# Shaping an antibody against an Entomomonas DUF4224 protein

The target is a DUF4224 domain-containing protein from Entomomonas: MSEVLDEDDVFRLTRRKHTKPQREVLDAMGIRYFVHPVDNVIIIPKSSIQIEDKTKVKRQPKWNDNG

The starting antibody Fv, numbered sequentially along each chain: VH: QVQLVQSGAEVKKPGSSVKVSCKASGGPISKLTIGWVRQAPGQGLEWVGSVIPSVDLINYARKFQGRVTITADKSSNIAYMELTSLRFEDTAVYYCARLNKFRPRGRGRSIYITMDVWGQGTTVTVSS VL: QSALTQPPSASGSPGQSVTISCTGTYNEIGGHNNISWYQQHAGKVPKLMIFEVSRRPSGVPDRFSGSKSGNTASLTVSGLQAEDEADYYCSSFFIFDYRTVFGGGTKLTVL

Backbone model:
Amino acid sequence: MSEVLDEDDVFRLTRRKHTKPQREVLDAMGIRYFVHPVDNVIIIPKSSIQIEDKTKVKRQPKWNDNG
Amino acid sequence: QVQLVQSGAEVKKPGSSVKVSCKASGGPISKLTIGWVRQAPGQGLEWVGSVIPSVDLINYARKFQGRVTITADKSSNIAYMELTSLRFEDTAVYYCARLNKFRPRGRGRSIYITMDVWGQGTTVTVSS
Amino acid sequence: QSALTQPPSASGSPGQSVTISCTGTYNEIGGHNNISWYQQHAGKVPKLMIFEVSRRPSGVPDRFSGSKSGNTASLTVSGLQAEDEADYYCSSFFIFDYRTVFGGGTKLTVL
Repeated sequence: MSEVLDEDDVFRLTRRKHTKPQREVLDAMGIRYFVHPVDNVIIIPKSSIQIEDKTKVKRQPKWNDNG
Repeated sequence: QVQLVQSGAEVKKPGSSVKVSCKASGGPISKLTIGWVRQAPGQGLEWVGSVIPSVDLINYARKFQGRVTITADKSSNIAYMELTSLRFEDTAVYYCARLNKFRPRGRGRSIYITMDVWGQGTTVTVSS
Repeated sequence: QSALTQPPSASGSPGQSVTISCTGTYNEIGGHNNISWYQQHAGKVPKLMIFEVSRRPSGVPDRFSGSKSGNTASLTVSGLQAEDEADYYCSSFFIFDYRTVFGGGTKLTVL
């Protein structure tokens, strides 16, 4: 439900724990990201990597519509 | 224009190793992402792994984890794929390819990744 | 790793249209557009024909088109010509694993 990647997903994507190395990997991948101005944390919108929002799936019963 | 030229055919015994090279021209390998794909005789394409040389980011298909090593030498402009403990079923043509990054036109923000330049392939035959 | 499902063969006569399907899961096909198609003539290297579901690289004729509906991507070859006889592979790219999954391939025969 989050519109941005969490810390685990950022690590999974970049295999880096610190902001500067993370940016180097993201730049090499061509992935759009932002740096939070207060805490310097990397912000990657899900749209930057083509993860579609599940809320666009047509109304299916909750028990069956996502498998 | 980027071109990828691979090393020549290899005949290997079971239990040995092979190291296939992929030399880039038309640009530095440090600006590329190189993927490796194999194709057994009469079979489809199978992903092996990739490297982003500039940041040394390497990914292996789970099937090959522990037997494959993918590297790149930025000074010689050559990527390598080494496969160890060879088996008869490792007989295949091994391709390197550039994984290129494309952005949607307009306001799109995602990237698309596809293999748009392929090496000529290296035939590896494992036989006793 | 699982393969995307393609028909093993397809055929058509010159001038006809043929559509090759590629079916996967939501995570493989329906949920993103990192879908490509490759052509491989016998004994030759694969060639990129379609990426981003429906985009053609420079030099690929416009009689090759791609689309997606739900969890199925499709390649349509219109105005079929003898040189279109080849194997065709779809693929899906997973950004988190930085890897490609291929379909099993479709042998297209021109009658």

Every structure and binding outcome here is a computer prediction, not a measurement.

## The heavy-chain loops and their neighbors

The first design is H:p.Asn59Thr/H:p.Ser110Pro (H: and L: mark the heavy and light chains; target residues have no prefix). H:Asn59 hydrogen-bonds to Arg15, and H:Ser110 rests against Gln50. The predicted verdict on this pair is unfavorable. The pose shifts and H:Pro110 adds Ile49, but H:Thr59 only grazes Arg15, so the lost hydrogen bond may be part of the cost.

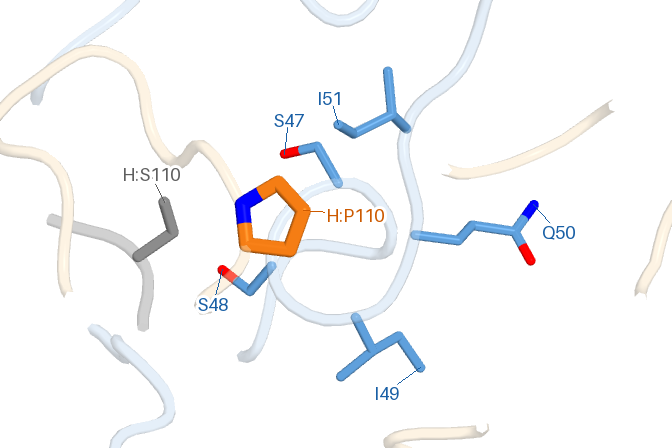
H:p.Ser110Pro beside Ile49 and Gln50, with the old side chain gray, the new one orange and target residues blue. Each close-up shows one of several predicted models, with close polar atoms joined by dashes; some don't hold up in repeat predictions, and the text doesn't count them.

In H:p.Val55Leu/H:p.Ile111Leu, the original valine sits against Glu24, Val25 and Ala28, while the isoleucine touches Ile31 and makes a backbone hydrogen bond to Gln50. Owing to these substitutions, the modelled complex weakens sharply. H:Leu55 loses Glu24, and H:Leu111 makes only glancing contacts. Both sites remain hydrophobic, which suggests a problem of shape.

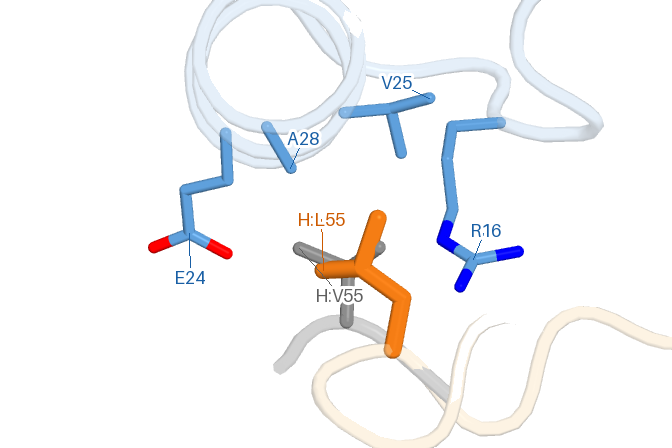
H:p.Val55Leu with Arg16, Glu24, Val25 and Ala28.

H:p.Arg109Ile replaces an arginine lying against the similarly charged Arg32. For this variant, predicted affinity holds about steady, and the starting design stays. The isoleucine settles against Ser47 and Ser48 instead. Any relief from repulsion may be offset by the lost packing on Arg32.

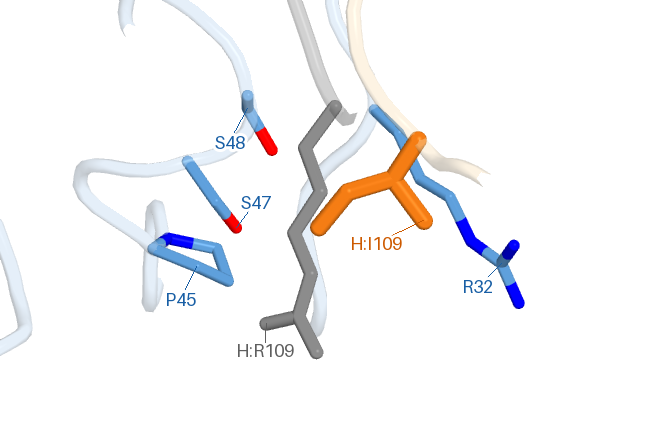
H:p.Arg109Ile with Arg32, Ser47 and Ser48.

H:p.Val55His/L:p.His32Thr changes the valine on the Glu24–Ala28 helix and a histidine touching Gln50. The computed verdict is strongly unfavorable. No reliable pose emerges, so contacts cannot explain the result.

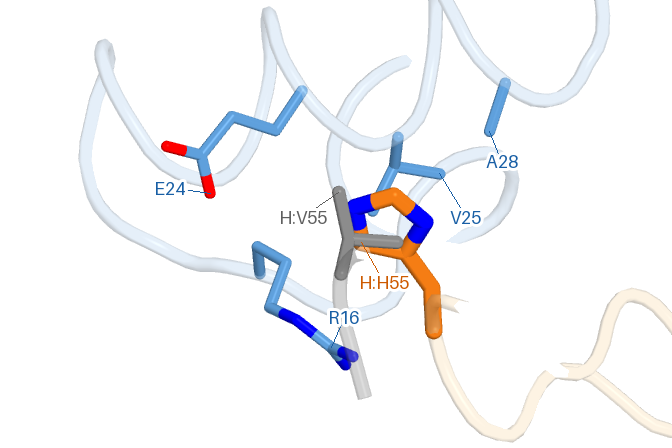
H:p.Val55His with Arg16, Glu24, Val25 and Ala28.

## Around CDR-H3 and CDR-L3

H:p.Ile111Val/L:p.Phe96Leu trims the isoleucine on Ile31 and a phenylalanine spanning Leu5, Asp9, Arg12, Leu13, Ile49 and Ile51. With these changes, the modelled complex strengthens, making this the best design so far. In a shifted pose, H:Val111 bonds backbone to backbone with Ser48, while L:Leu96 gives up only Leu5 and Ile51. Smaller hydrophobic side chains may let the loops seat better, though neither substitution is tested alone.

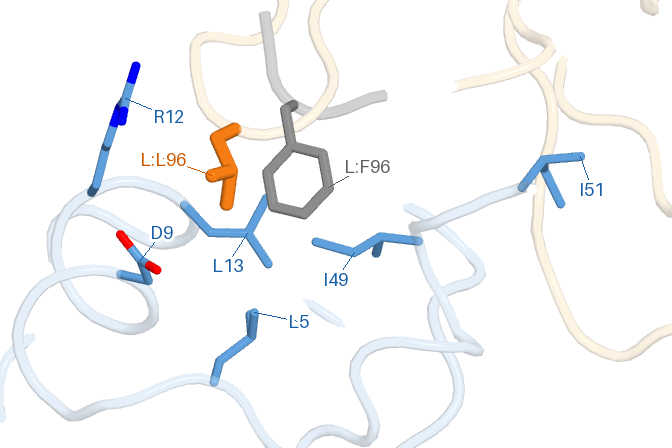
L:p.Phe96Leu among Leu5, Asp9, Arg12, Leu13, Ile49 and Ile51.

On that background comes H:p.Arg103Lys/H:p.Tyr112Asn. The arginine hydrogen-bonds to the Gly30 backbone near Arg32, and the tyrosine touches Ile51. Predicted affinity barely moves, and the pair is not kept. Neither new residue holds a steady contact, but packing gained elsewhere on Ala28, Met29 and Ser47 may compensate.

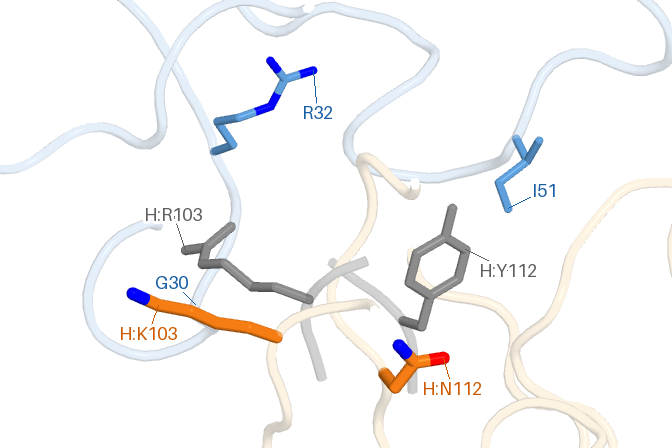
H:p.Arg103Lys/H:p.Tyr112Asn with Gly30, Arg32 and Ile51.

H:p.Val111Thr/L:p.Tyr98Glu alters the valine bonded to Ser48 and a tyrosine resting on Met29. Here the prediction is strongly unfavorable. H:Thr111 adds a hydrogen bond to Gly30 and L:Glu98 still reaches Met29, but the pose moves, parting H:Ile52 from Met29 and H:Arg109 from Arg32. Placing a charge against the nonpolar methionine is a plausible cost.

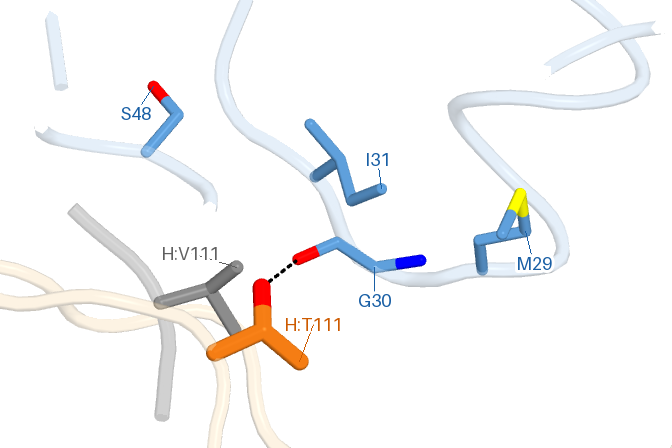
H:p.Val111Thr with Met29, Gly30, Ile31 and Ser48.

Next is H:p.Ile58Lys/L:p.Asp97Gly. The isoleucine's backbone bonds to Arg15, and the aspartate forms a salt bridge with Arg12. Owing to this pair, the complex is expected to weaken. H:Lys58 preserves the backbone bond, whereas L:Gly97 has no lasting contact, making the missing salt bridge the likelier cause.

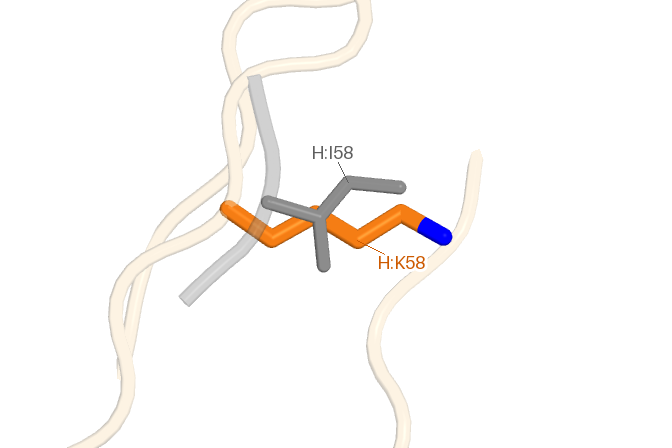
H:p.Ile58Lys, with no target residue close enough to draw.

L:p.Leu96Pro/L:p.Tyr98Gly replaces the leucine against Asp9, Arg12, Leu13 and Ile49, along with the tyrosine on Met29. For this variant, predicted affinity declines. L:Pro96 touches only Ile51, L:Gly98 has no stable partner, and H:Ile52 slips off Met29. Stripping this much hydrophobic packing probably outweighs a new contact between L:Tyr26 and Lys54.

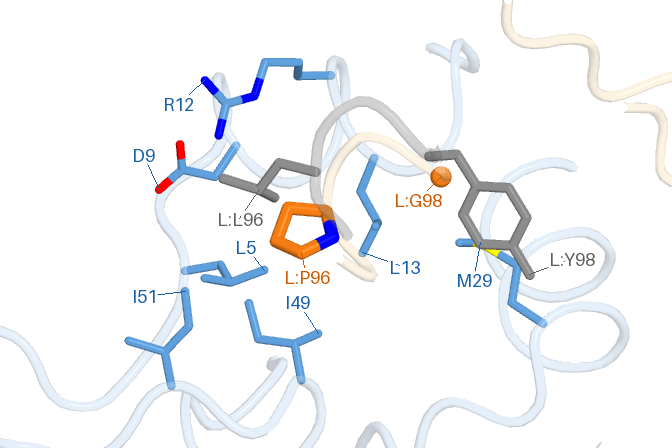
L:p.Leu96Pro/L:p.Tyr98Gly with Asp9, Arg12, Leu13, Met29, Ile49 and Ile51.

## CDR-H2 beside Arg15

H:p.Leu57Tyr changes a leucine that touches just Arg15. Looking at this substitution, the computed verdict is favorable, and it joins the best design so far. H:Tyr57 lies against Leu13, Thr14, Arg15, Val25 and Met29 and hydrogen-bonds to the Leu13 backbone. Its ring seems to fill the space between two helical stretches, with the hydroxyl likely anchoring it.

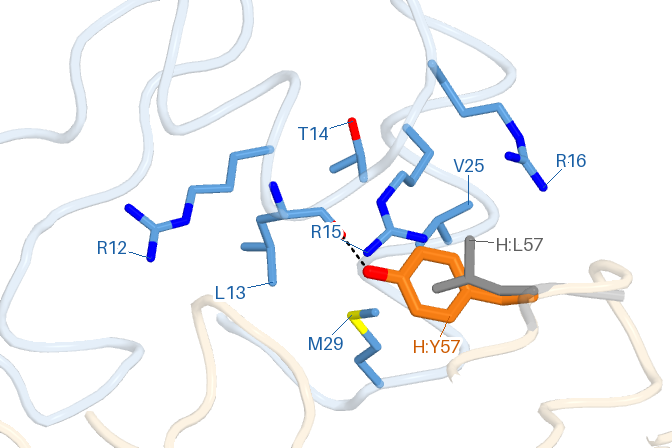
H:p.Leu57Tyr among Leu13, Thr14, Arg15, Val25 and Met29.

H:p.Tyr57Glu/H:p.Lys101Tyr exchanges that tyrosine and a lysine lying against Met29. As a result, the modelled complex weakens greatly. H:Glu57 gains a salt bridge with Arg16 but loses Leu13, Thr14 and Val25, while H:Tyr101 touches Met29 and Gly30. An ion pair apparently cannot replace the ring's packing and hydrogen bond, although the second substitution may also contribute.

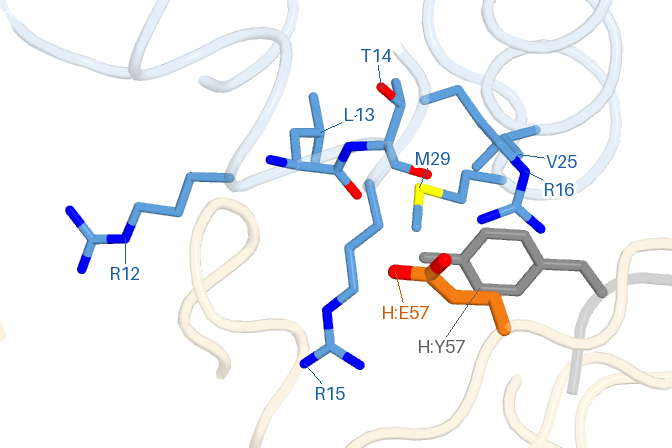
H:p.Tyr57Glu with Leu13, Arg15, Arg16, Val25 and Met29.

H:p.Tyr57Pro changes only the tyrosine spanning Leu13 to Met29. Predicted affinity falls steeply, and there is no trustworthy pose to inspect. Proline lacks tyrosine's reach and hydroxyl, and it may also distort the loop.

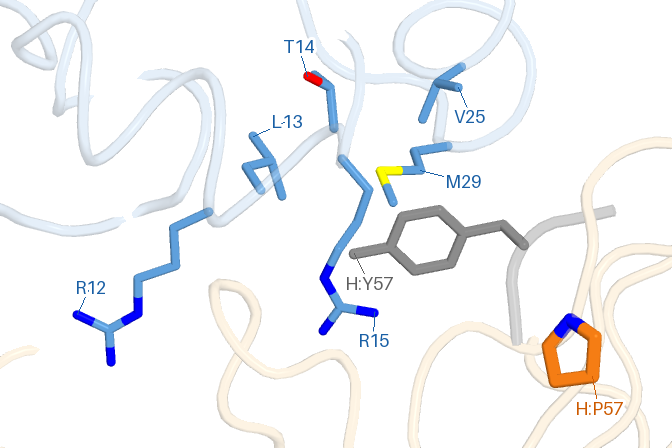
H:p.Tyr57Pro laid onto the earlier design's pose, with Leu13, Thr14, Arg15, Val25 and Met29.

## The light-chain loops alongside CDR-H3

H:p.Gly108Thr/L:p.Tyr98Arg replaces a glycine with no steady contact and the tyrosine on Met29. The predicted verdict is unfavorable. H:Thr108 finds no partner and L:Arg98 stays on Met29; elsewhere the heavy chain gains packing on Gly30 and Ile49, but L:Leu96 loses Asp9. As with glutamate, a charge may be poorly suited to the methionine.

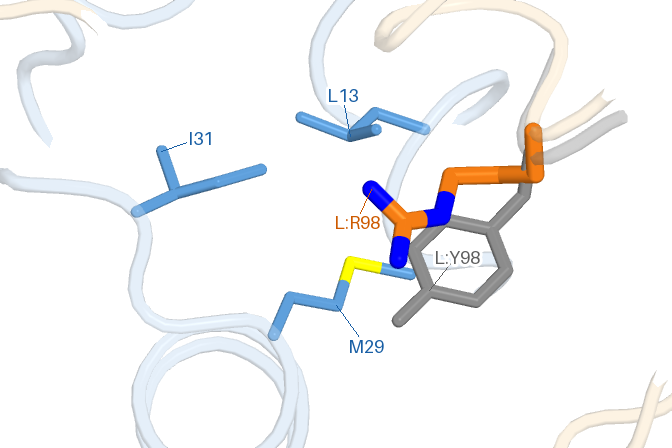
L:p.Tyr98Arg with Leu13, Met29 and Ile31.

H:p.Tyr112Leu/L:p.Tyr98Trp swaps two tyrosines, which now touch Gln50 and Met29 respectively. Owing to the pair, the modelled complex strengthens and becomes the best design so far. H:Leu112 makes no steady contact, and L:Trp98 covers Met29. H:Ser110 gains hydrogen bonds to the Ser47 and Ser48 backbones, while H:Arg103 loses its bond to Gly30. The benefit could come from the broader ring, the resettled heavy-chain loop or both.

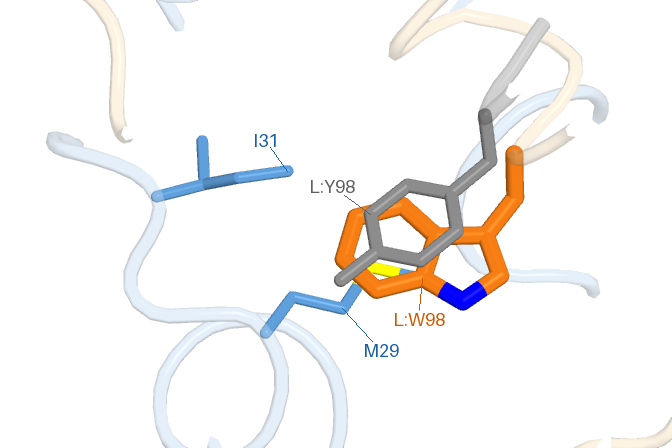
L:p.Tyr98Trp with Met29 and Ile31.

L:p.Tyr26Asn changes a residue with no consistent target contact. For this variant, predicted affinity stays about the same, and the tyrosine is retained. The asparagine finds no partner either, suggesting a peripheral position.

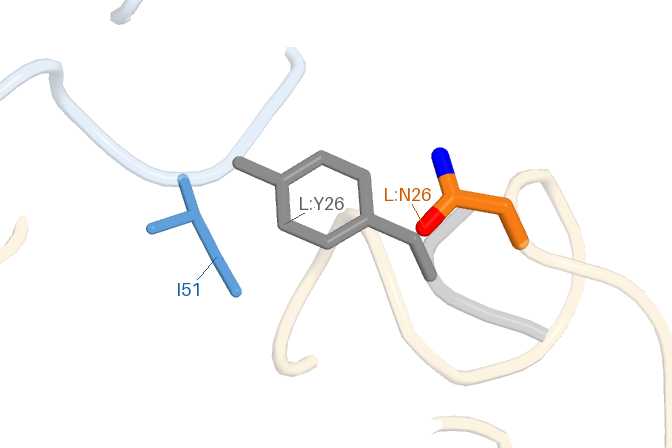
L:p.Tyr26Asn with Ile51.

H:p.Ile113Pro/L:p.Leu96Ser replaces an isoleucine that brushes Met29 and the leucine against Asp9, Arg12 and Ile49. The computed verdict is unfavorable. H:Pro113 has no stable contact, L:Ser96 only skims Leu13 and Ile49, and the shifted pose loses heavy-chain contacts with Met29 and Ser47. Serine may be too small and polar here, though the proline could also disturb its loop.

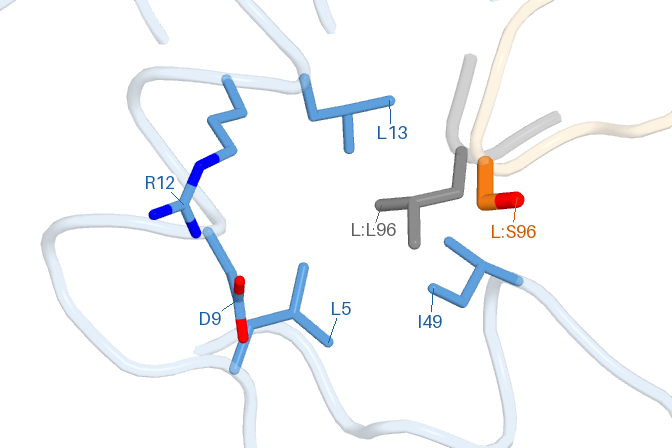
L:p.Leu96Ser with Asp9, Arg12, Leu13 and Ile49.

## The whole interface

The best design overall is H:p.Leu57Tyr/H:p.Ile111Val/H:p.Tyr112Leu/L:p.Phe96Leu/L:p.Tyr98Trp. It has a confidently modelled interface and is predicted to bind far better than the start.

Its sequence: VH: QVQLVQSGAEVKKPGSSVKVSCKASGGPISKLTIGWVRQAPGQGLEWVGSVIPSVDYINYARKFQGRVTITADKSSNIAYMELTSLRFEDTAVYYCARLNKFRPRGRGRSVLITMDVWGQGTTVTVSS VL: QSALTQPPSASGSPGQSVTISCTGTYNEIGGHNNISWYQQHAGKVPKLMIFEVSRRPSGVPDRFSGSKSGNTASLTVSGLQAEDEADYYCSSFFILDWRTVFGGGTKLTVL

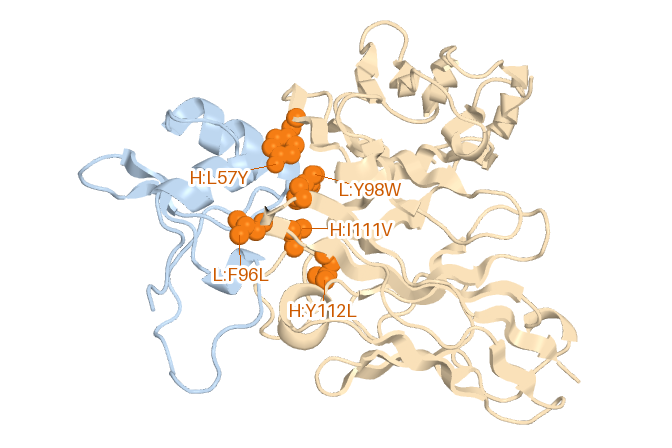
The final complex, with the target pale blue, the antibody pale orange and side chains that differ from the start as orange spheres.

The predictions favor uncharged, bulky side chains around Met29, where H:Ile52, H:Tyr57 and L:Trp98 converge. Tyrosine at H:57 has the clearest support, since it helps as a lone substitution and adds a bond to the Leu13 backbone.

The other preferences come from paired substitutions and are less certain: an aromatic ring at L:98, a medium hydrophobic residue at L:96 against Ile49, and compact valines at H:55 and H:111. The models also favor keeping polar partners for the target's arginines, H:Asn59 for Arg15 and L:Asp97 for Arg12. In the final model, H:Ser110 adds hydrogen bonds along the backbone from Ser47 to Gln50.

The predictions argue against glutamate or proline at H:57, either charge or glycine at L:98, proline or serine at L:96, and larger residues at H:55. A new salt bridge or hydrogen bond is no guarantee of better predicted binding when the surrounding packing is lost.